What a bacterial dehydrogenase fragment asks of an antibody

Let's start with the surface the antibody covers. It is mostly one face of a helix, where acidic, basic and small polar side chains sit among greasy ones, and beside it lies a short oily stretch near the end of the chain. The target is a short subunit dehydrogenase from bacteria, and the sequence shown may be just one domain of it. Enzymes of this family typically use NAD or NADP to move hydrogen to or from their substrates.

A word on evidence. Every structure here is modelled, and every effect comes from comparing how a structure prediction model scores the interfaces; nothing is measured, and whether any of these antibodies really binds is unknown.

Here is the target: MNRLNEKVALVMGAGRGIGRATAKLFASEGAKVAVLSRTQTQIDAVVSEIAAAGGTAIGIRCDISEAEQILSAVDKVVTTWGAIDILVNNALDSSVVFSTVGLLPVSMTPC
And here is the starting antibody, heavy and light variable domains: VH: EVQLVESGGGLVKPGGSLKLSCAASGFTFSNYHMSWVRQTPEKRLEWVAMIWDDGSGTYYPDSVKGRFTISRDNAKNTLYLQMSSLRSEDTAMYYCARSSFLRGFDYWGQGTLVTVSS VL: DIQMTQSPASQSASLGESVTITCLASQTKIMYVAWYQQKPGKSPQLLIYAASNLADGVPSRFSGSGSGTKFSFKISSLQAEDFVSYYCQQRYGASVTFGGGTKLEIK

Folding the sequences together gives this model.
Amino acid sequence: MNRLNEKVALVMGAGRGIGRATAKLFASEGAKVAVLSRTQTQIDAVVSEIAAAGGTAIGIRCDISEAEQILSAVDKVVTTWGAIDILVNNALDSSVVFSTVGLLPVSMTPC
Amino acid sequence: EVQLVESGGGLVKPGGSLKLSCAASGFTFSNYHMSWVRQTPEKRLEWVAMIWDDGSGTYYPDSVKGRFTISRDNAKNTLYLQMSSLRSEDTAMYYCARSSFLRGFDYWGQGTLVTVSS
Amino acid sequence: DIQMTQSPASQSASLGESVTITCLASQTKIMYVAWYQQKPGKSPQLLIYAASNLADGVPSRFSGSGSGTKFSFKISSLQAEDFVSYYCQQRYGASVTFGGGTKLEIK
Repeated sequence: MNRLNEKVALVMGAGRGIGRATAKLFASEGAKVAVLSRTQTQIDAVVSEIAAAGGTAIGIRCDISEAEQILSAVDKVVTTWGAIDILVNNALDSSVVFSTVGLLPVSMTPC
Repeated sequence: EVQLVESGGGLVKPGGSLKLSCAASGFTFSNYHMSWVRQTPEKRLEWVAMIWDDGSGTYYPDSVKGRFTISRDNAKNTLYLQMSSLRSEDTAMYYCARSSFLRGFDYWGQGTLVTVSS
Repeated sequence: DIQMTQSPASQSASLGESVTITCLASQTKIMYVAWYQQKPGKSPQLLIYAASNLADGVPSRFSGSGSGTKFSFKISSLQAEDFVSYYCQQRYGASVTFGGGTKLEIK
């Protein structure tokens, strides 16, 4: 079911748990998914799972407590796919995320 | 204090080559994407290259693609622009700029002048 | 590539007046624009990012607005140092495009 076809989604905390499940679901619905986590091995695993299922993803290591890393990650997603349509915030403390990307004209989805 | 200092500009003949440098200080250089932006004699601003913070991605507009190469040395806090096959329309003030999609070009150097003339 | 049409190319105004500068994007794909000031002999300086946010240290008389294809930049209560040049900038993907600039001149 391609409900998100051609959409670009940035998923924070996507290396495990709910974030990982969200990234895989969005990719299965046709989204291009940026998988953000602090842990490179978790990122690589999720990206590989999405690719194996025929989906599209890139992985970006990002500590969401650091504004410059969030800015860098957004830049990489925009550079790769043009824009961001959906931002999924999967973090307990999202104050840096909101102050950094809260003005993006995108759908922001807390988990 | 963030500082960006360009160097390496000068006079070159058409078809020639030149390498620009930008020394960065006052911030963690390896955390930021960097760009070169030029300003023509007509005062038009033109982006000419971007490089990701770790150097793993480089991007150019069609006007310079294949002729210009952006690179960086994070150990030396230095950004580079290798220019080749230079044309008269490449005459400009070349600025080093800190790049961010969300924050724009928030810091610029003072520029280095490149003149391409017979 | 997305073209940015900045208008006017030049504008005369008096101290204390307000002026508005406009940028039109050729496509609706852009998310927002940045605005820069450039004083003679100096590099550009960021004033506005993400269409409406003031960069650190920028006086509140500067403001930005807009979305889609139309973006506006306003200076309220013009001061002598404001009679310089202004540029808008958009980005889509890796591609960055600047407007043609507006020179603001004292009347």

H: marks the heavy chain and L: the light chain, each numbered straight along its sequence. Residues without a prefix belong to the target. Each design changes the parent, the best design so far.

The first design carries H:F101Y/L:N53D. In the parent, H:F101, in the third heavy loop, lies against D75 and V78 and hydrogen-bonds to D75 through its backbone. L:N53, in the second light loop, rests on L103. The binder bearing H:F101Y/L:N53D is predicted to stick to the target about as well as the parent, which stays. H:Y101 keeps all of those contacts, while L:D53 loses its hold on L103. Tyrosine keeps the aromatic ring, which probably makes that swap a gentle one.

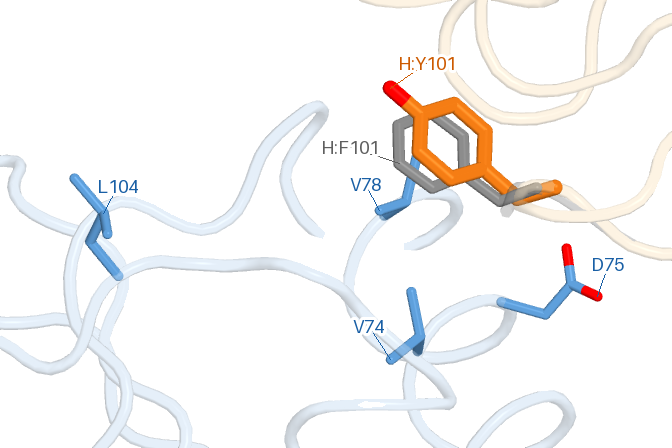
Close-up of H:F101Y, with the old side chain in gray, the new one in orange and the target's V74, D75, V78 and L104 in blue. Here and below, any dashes link polar atoms that lie close in one sampled model; the text follows the consensus of the predictions, so the two can differ.

The next design has H:W52L/L:M31F. H:W52, in the second heavy loop, covers K76 and T79. L:M31, in the first light loop, touches A83 and P105. Now, when it comes to H:W52L/L:M31F, predicted binding to the target gets worse, and the parent stays. H:L52 only grazes T79, L:F31 keeps A83 but not P105, and H:H33 drops a hydrogen bond to S72. Leucine is smaller than tryptophan and has no aromatic ring, which may be why K76 is left uncovered, though the light-chain change could share the blame.

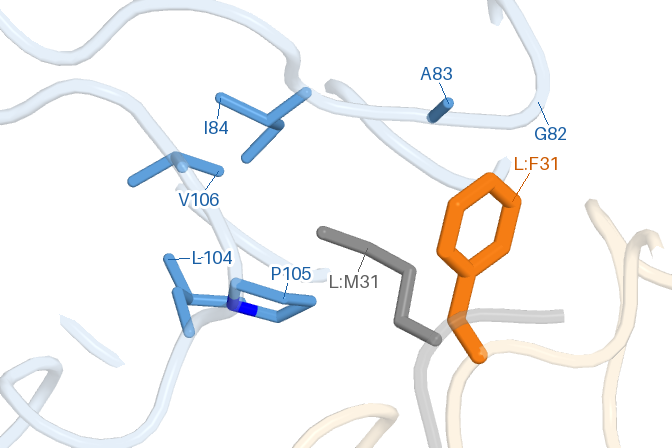
Close-up of L:M31F, with the target's G82, A83, I84, L104, P105 and V106.

Now H:W52F/H:F101Y. The tryptophan again starts out over K76 and T79, and H:F101 again sits by D75 and V78. Against the target, the H:W52F/H:F101Y form is predicted to perform better than the parent, so it becomes the new parent. Yet the contacts hardly move: H:F52 still covers K76 and T79, and H:Y101 keeps its backbone hydrogen bond to D75 and its place against D75 and V78. The contacts show that both swaps fit, but they don't explain the gain.

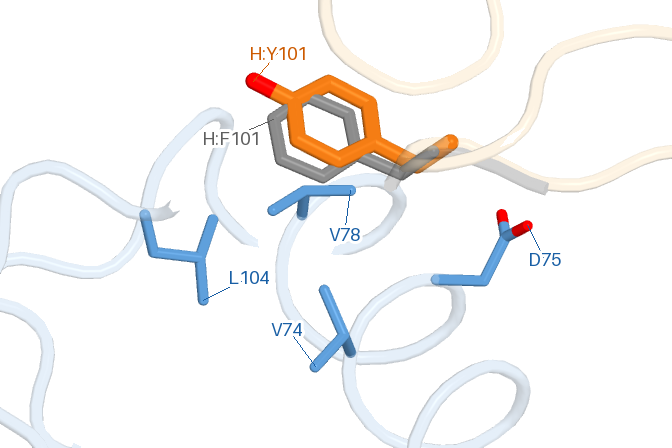
Close-up of H:F101Y in the design that also carries H:W52F, with the target's V74, D75, V78 and L104.

On that new parent comes H:L102Y/L:A94S. H:L102, in the third heavy loop, nestles among L71, V74, V101 and L104, while L:A94, in the third light loop, just brushes T79. The binder bearing H:L102Y/L:A94S is expected to stick to the target about as well as the parent, which is kept. H:Y102 now leans on L103 instead, and L:S94 still brushes T79. Next door, H:R103 leaves L71 and forms a salt bridge with E68. That new charge pair may offset the greasy contacts given up.

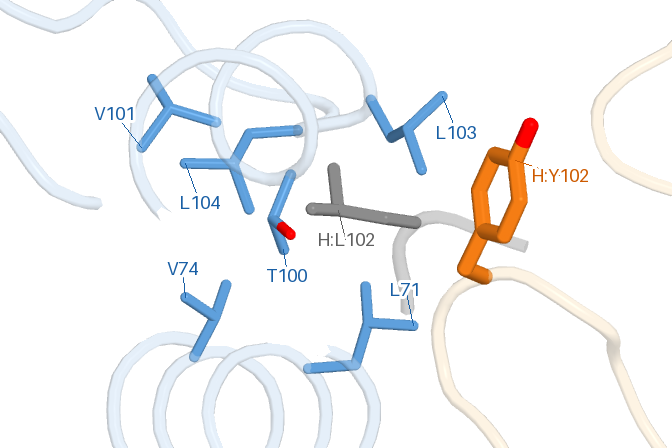
Close-up of H:L102Y, with the target's L71, V74, T100, V101, L103 and L104.

Next, H:Y59N/H:S99N. H:Y59, at the edge of the second heavy loop, lies on T79, and H:S99 sits loosely near D75. Now, when it comes to H:Y59N/H:S99N, predicted binding to the target stays about where it was, and so does the parent. The whole pose shifts. H:N59 merely skims T79 and H:N99 has no lasting contact. H:Y101 trades its backbone bond to D75 and its contact with V78 for L71, and H:H33 leaves K76. In return, H:Y32 hydrogen-bonds to E68 and H:S56 to K76. Those polar gains probably make up for the losses.

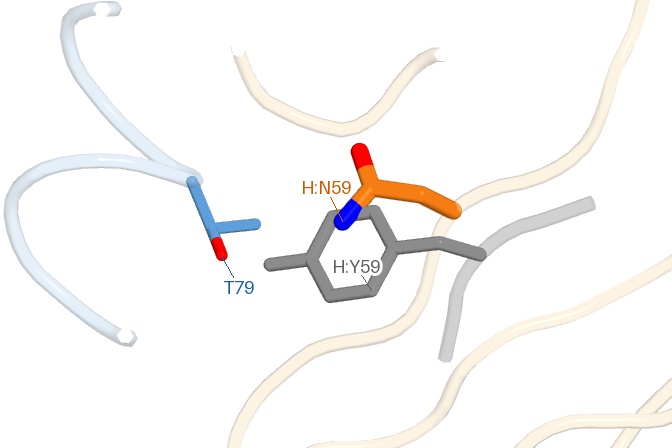
Close-up of H:Y59N, with the target's T79.

The following design holds H:S100N/H:R103K. H:S100 has only light contact with L71 and D75, and H:R103 lies along L71. Against the target, the H:S100N/H:R103K form is predicted to perform about on a par with the parent, which carries on. The side chain of H:N100 hydrogen-bonds to the backbone of L71 and rests against that residue, and H:K103 stays on L71. H:N31 picks up Q69 and L:Y49 picks up L103, while H:L102 lets go of V101. Lysine keeps arginine's positive charge and much of its reach, so it is likely a mild replacement.

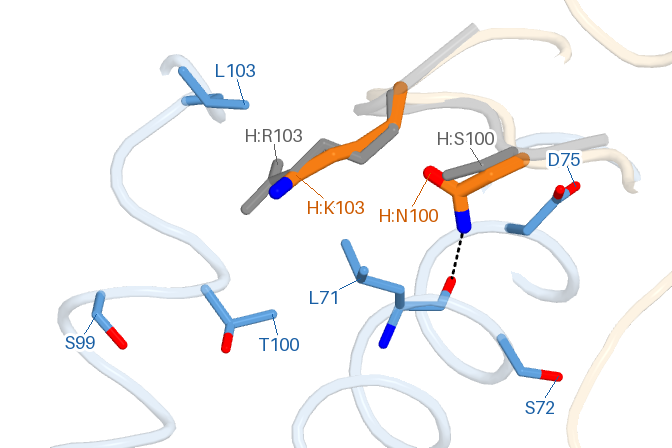
Close-up of H:S100N and H:R103K, with the target's L71, S72, D75, S99, T100 and L103.

Then H:F52I/H:L102I. In the parent, the phenylalanine covers K76 and T79, and H:L102 fills its spot among L71, V74, V101 and L104. The binder bearing H:F52I/H:L102I is predicted to stick to the target far worse than the parent, which remains. H:I52 holds nothing steadily, and H:I102 keeps only L71 and V74. H:H33 also loses all its contacts with S72, although H:Y32 gains a hydrogen bond to E68 and L:G93 a backbone one with G82. Isoleucine has no flat ring to lay over K76 and T79, a likely part of the trouble, but the two mutations can't be separated here.

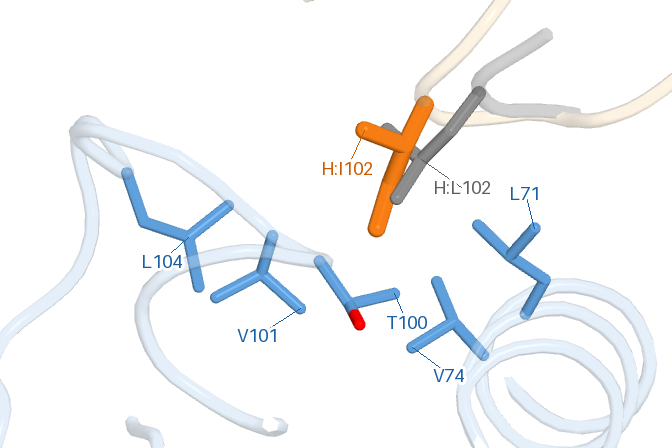
Close-up of H:L102I, with the target's L71, V74, T100, V101 and L104.

Next is H:Y32H/L:R91K. H:Y32, in the first heavy loop, rests on E68. L:R91, in the third light loop, makes a salt bridge with D75 and a hydrogen bond to T79. Now, when it comes to H:Y32H/L:R91K, modelled binding to the target stays roughly where it was, and the parent is unchanged. H:H32 still covers E68 and adds a hydrogen bond, and L:K91 keeps both of arginine's partners. Lysine is also positively charged, which probably explains why the link to D75 survives.

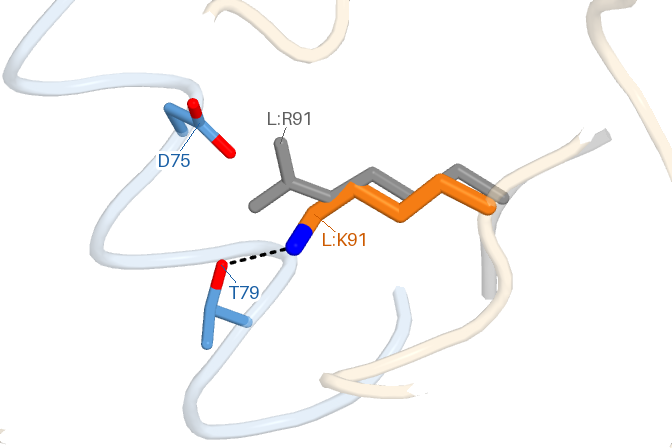
Close-up of L:R91K, with the target's D75 and T79.

Now H:Y59F/H:R103D. The tyrosine starts on T79 and the arginine on L71. Against the target, the H:Y59F/H:R103D form is predicted to perform worse than the parent, so the parent stays. H:F59 still lies on T79, but H:D103 reaches nothing steadily. H:Y101 moves onto L71 and loses D75, including the backbone hydrogen bond, and H:H33 loses its bond to S72; H:M50 does gain T79. Aspartate is shorter than arginine and carries the opposite charge, a plausible reason for the lost contact at L71.

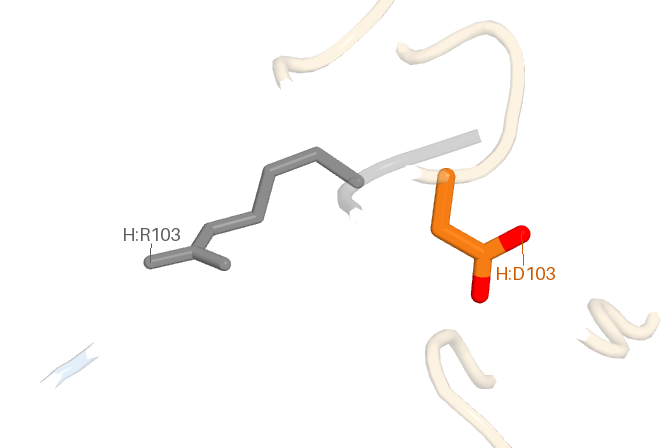
Close-up of H:R103D, with the old binder laid onto the new pose and no target residue close enough to be drawn.

The design after that pairs H:F52L/H:S99D. The phenylalanine is over K76 and T79, and H:S99 is at the fringe of D75. The binder bearing H:F52L/H:S99D is predicted to stick to the target far worse than the parent, which is retained. The model can't settle on a trustworthy arrangement, so there are no new contacts to read. One reasonable suspicion is charge: H:D99 puts a negative group near D75, also negative. Losing the ring at H:52 may matter too.

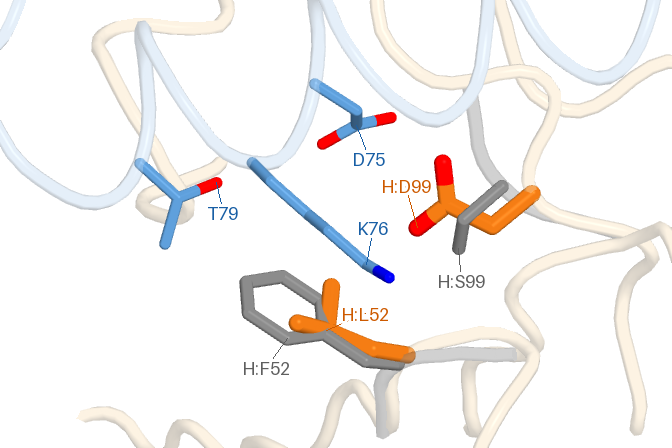
Close-up of H:F52L and H:S99D, laid onto the earlier design's pose, with the target's D75, K76 and T79.

Next, H:L102A/L:Y32K. H:L102 has its greasy neighbours L71, V74, V101 and L104. L:Y32, in the first light loop, touches L103 and P105, and its side chain hydrogen-bonds to the backbone of L103. Now, when it comes to H:L102A/L:Y32K, predicted binding to the target holds about level, and the parent stays. H:A102 settles on L103 and L104, while L:K32 touches L104 and P105 and bonds to the backbone of G102. Both positions find substitute contacts nearby, which may be why so large a trim costs little.

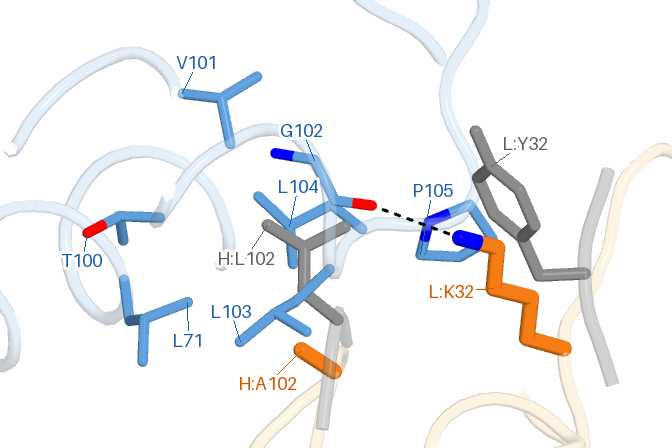
Close-up of H:L102A and L:Y32K, with the target's L71, T100, V101, G102, L103, L104 and P105.

Here is H:Y59L/L:R91K. The tyrosine sits on T79; the arginine holds D75 and T79. Against the target, the H:Y59L/L:R91K form is predicted to perform worse than the parent, which stays. H:L59 keeps T79, but L:K91 now keeps only its hydrogen bond to T79. H:L102 loses V101 and L:Y32 its bond to L103, while L:I30 gains S107. The missing salt bridge with D75 is a likely cost, though which mutation brings it about is unclear.

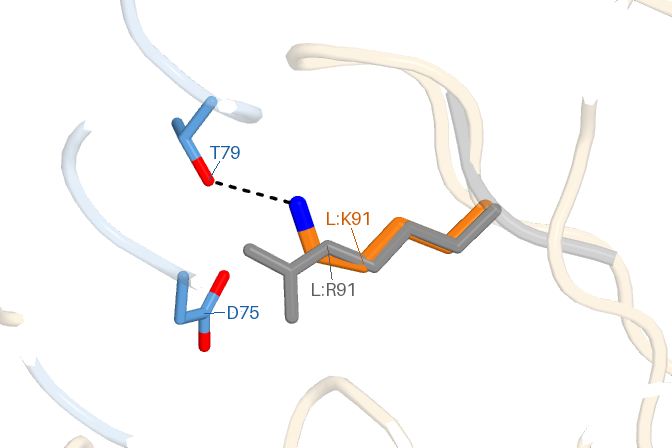
Close-up of L:R91K in the design that also carries H:Y59L, with the target's D75 and T79.

Then comes H:Y59H/L:G93D. H:Y59 is on T79 as before, and L:G93, in the third light loop, lightly skirts V78, T79 and G82. The binder bearing H:Y59H/L:G93D is predicted to stick to the target worse than the parent, so nothing carries over. H:H59 still lies on T79, L:D93 skirts the same three residues, and L:Y49 even gains L103. These contacts don't explain the drop.

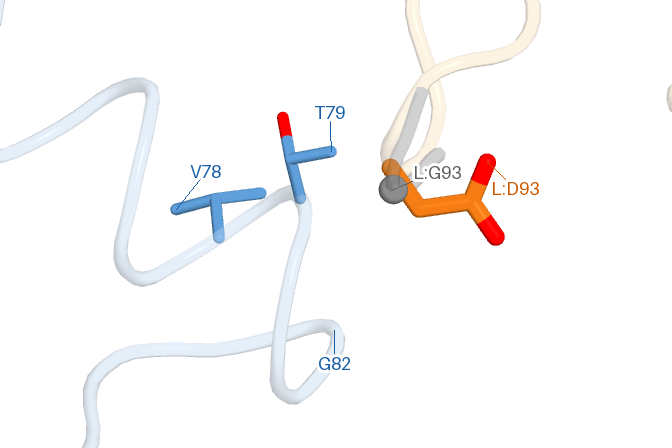
Close-up of L:G93D, with the target's V78, T79 and G82.

Next, H:Y32F/L:R91Y. H:Y32 rests on E68, and L:R91 grips D75 and T79. Now, when it comes to H:Y32F/L:R91Y, predicted binding to the target gets worse, and the parent holds its place. H:F32 stays on E68, but L:Y91 has no firm contact at all; L:Y49 gains L103. Tyrosine has no positive charge to pair with D75, and that probably accounts for much of the loss.

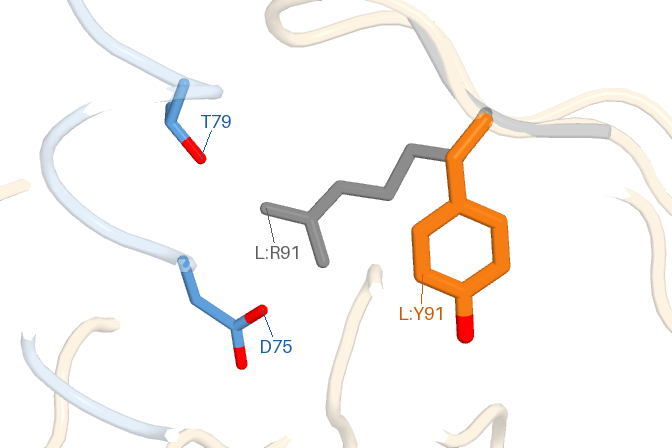
Close-up of L:R91Y, with the target's D75 and T79.

The next design combines L:R91K/L:G93N. The arginine has its two polar partners, and the glycine only skirts V78, T79 and G82. Against the target, the L:R91K/L:G93N form is predicted to perform about on a par with the parent, which is kept. L:K91 holds both D75 and T79, and the side chain of L:N93 hydrogen-bonds to the backbone of G82. Across the interface, H:S99 gains a hydrogen bond to D75, while H:Y101 leaves D75 and V78 for L71 and S72. The new polar contacts may balance what H:Y101 gives up.

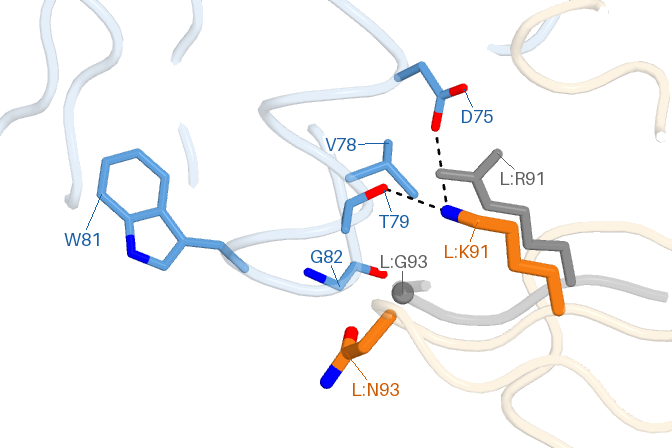
Close-up of L:R91K and L:G93N, with the target's D75, V78, T79, W81 and G82.

Now H:F52K/L:M31Y. The phenylalanine covers K76 and T79, and L:M31 touches P105. The binder bearing H:F52K/L:M31Y is predicted to stick to the target far worse than the parent, which stays. Again there is no reliable pose, so no contacts to compare. A lysine at H:52 would bring a positive charge towards K76, also positive, and repulsion is a fair guess at part of the problem.

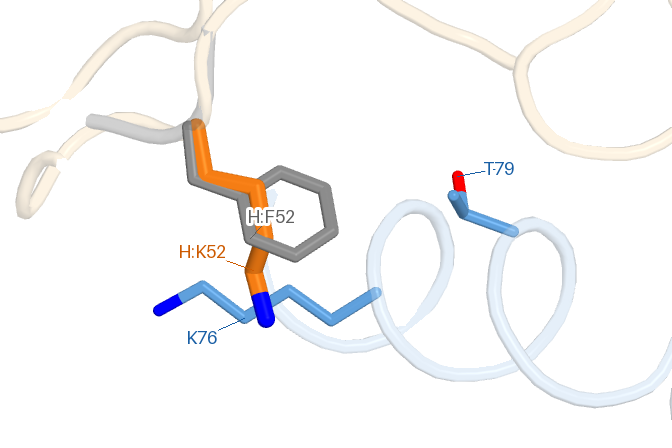
Close-up of H:F52K, laid onto the earlier design's pose, with the target's K76 and T79.

And then H:D53N/H:S99V. H:D53, in the second heavy loop, makes a salt bridge with K76 and a hydrogen bond to S72. H:S99 sits loosely by D75. Now, when it comes to H:D53N/H:S99V, predicted binding to the target gets better, and this design becomes the parent. That is surprising on paper, because H:N53 keeps no steady contact and H:V99 is as loosely placed as the serine was. The pose shifts: H:H33 loses K76 and its hydrogen bond to the S72 side chain, and H:Y101 its backbone bond to D75. H:N31 gains Q69 and a backbone hydrogen bond to S72. Those gains may help, but the contacts don't fully explain the result.

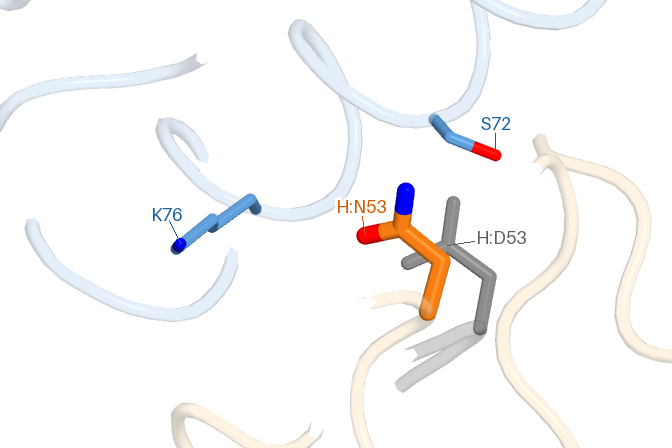
Close-up of H:D53N, with the target's S72 and K76.

That last design is the best of all, predicted to be far better than the start. It carries H:W52F, H:D53N, H:S99V and H:F101Y, and its modelled interface earns moderate confidence.
The final antibody: VH: EVQLVESGGGLVKPGGSLKLSCAASGFTFSNYHMSWVRQTPEKRLEWVAMIFNDGSGTYYPDSVKGRFTISRDNAKNTLYLQMSSLRSEDTAMYYCARVSYLRGFDYWGQGTLVTVSS VL: DIQMTQSPASQSASLGESVTITCLASQTKIMYVAWYQQKPGKSPQLLIYAASNLADGVPSRFSGSGSGTKFSFKISSLQAEDFVSYYCQQRYGASVTFGGGTKLEIK

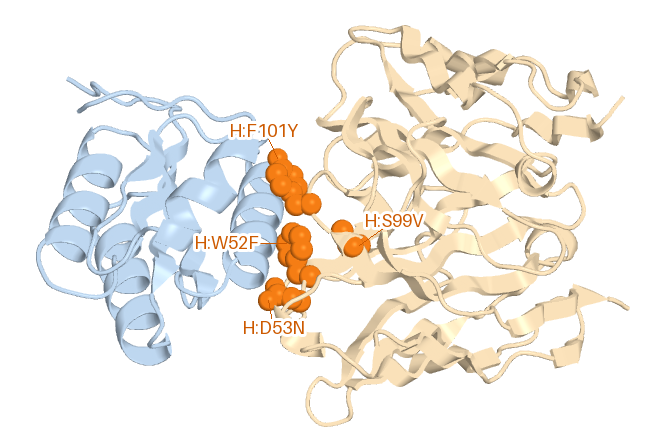
The whole final complex, with the target in pale blue, the binder in pale orange and the side chains that differ from the start as orange spheres.

So what does this target want? The predictions favor an aromatic side chain at H:52, over K76 and T79. Phenylalanine is in the best design, while every design with leucine, isoleucine or lysine there does worse, though always with a second mutation. They favor a positive charge at L:91, facing D75: arginine serves, lysine holds level in two pairings out of three, and the tyrosine pairing does worse.

K76 still wants a negative partner, and in the final model H:D54 provides it, with H:S56 adding a hydrogen bond, so H:53 need not be acidic. H:Y101 suits the greasy patch around L71, V74, L104 and P105 while also touching D75. H:N31 and H:H33 supply polar contacts to Q69 and S72.

Some positions look forgiving. H:102 accepts tyrosine or alanine in level designs, and H:103 accepts lysine. H:Y59 is best left alone: phenylalanine, leucine and histidine all appear in weaker pairs, and only the asparagine pair holds level. What to avoid, with the doubt that paired mutations leave, is a non-aromatic residue at H:52, the loss of positive charge at L:91, and new acids at H:99 or H:103, near a surface that already carries E68 and D75.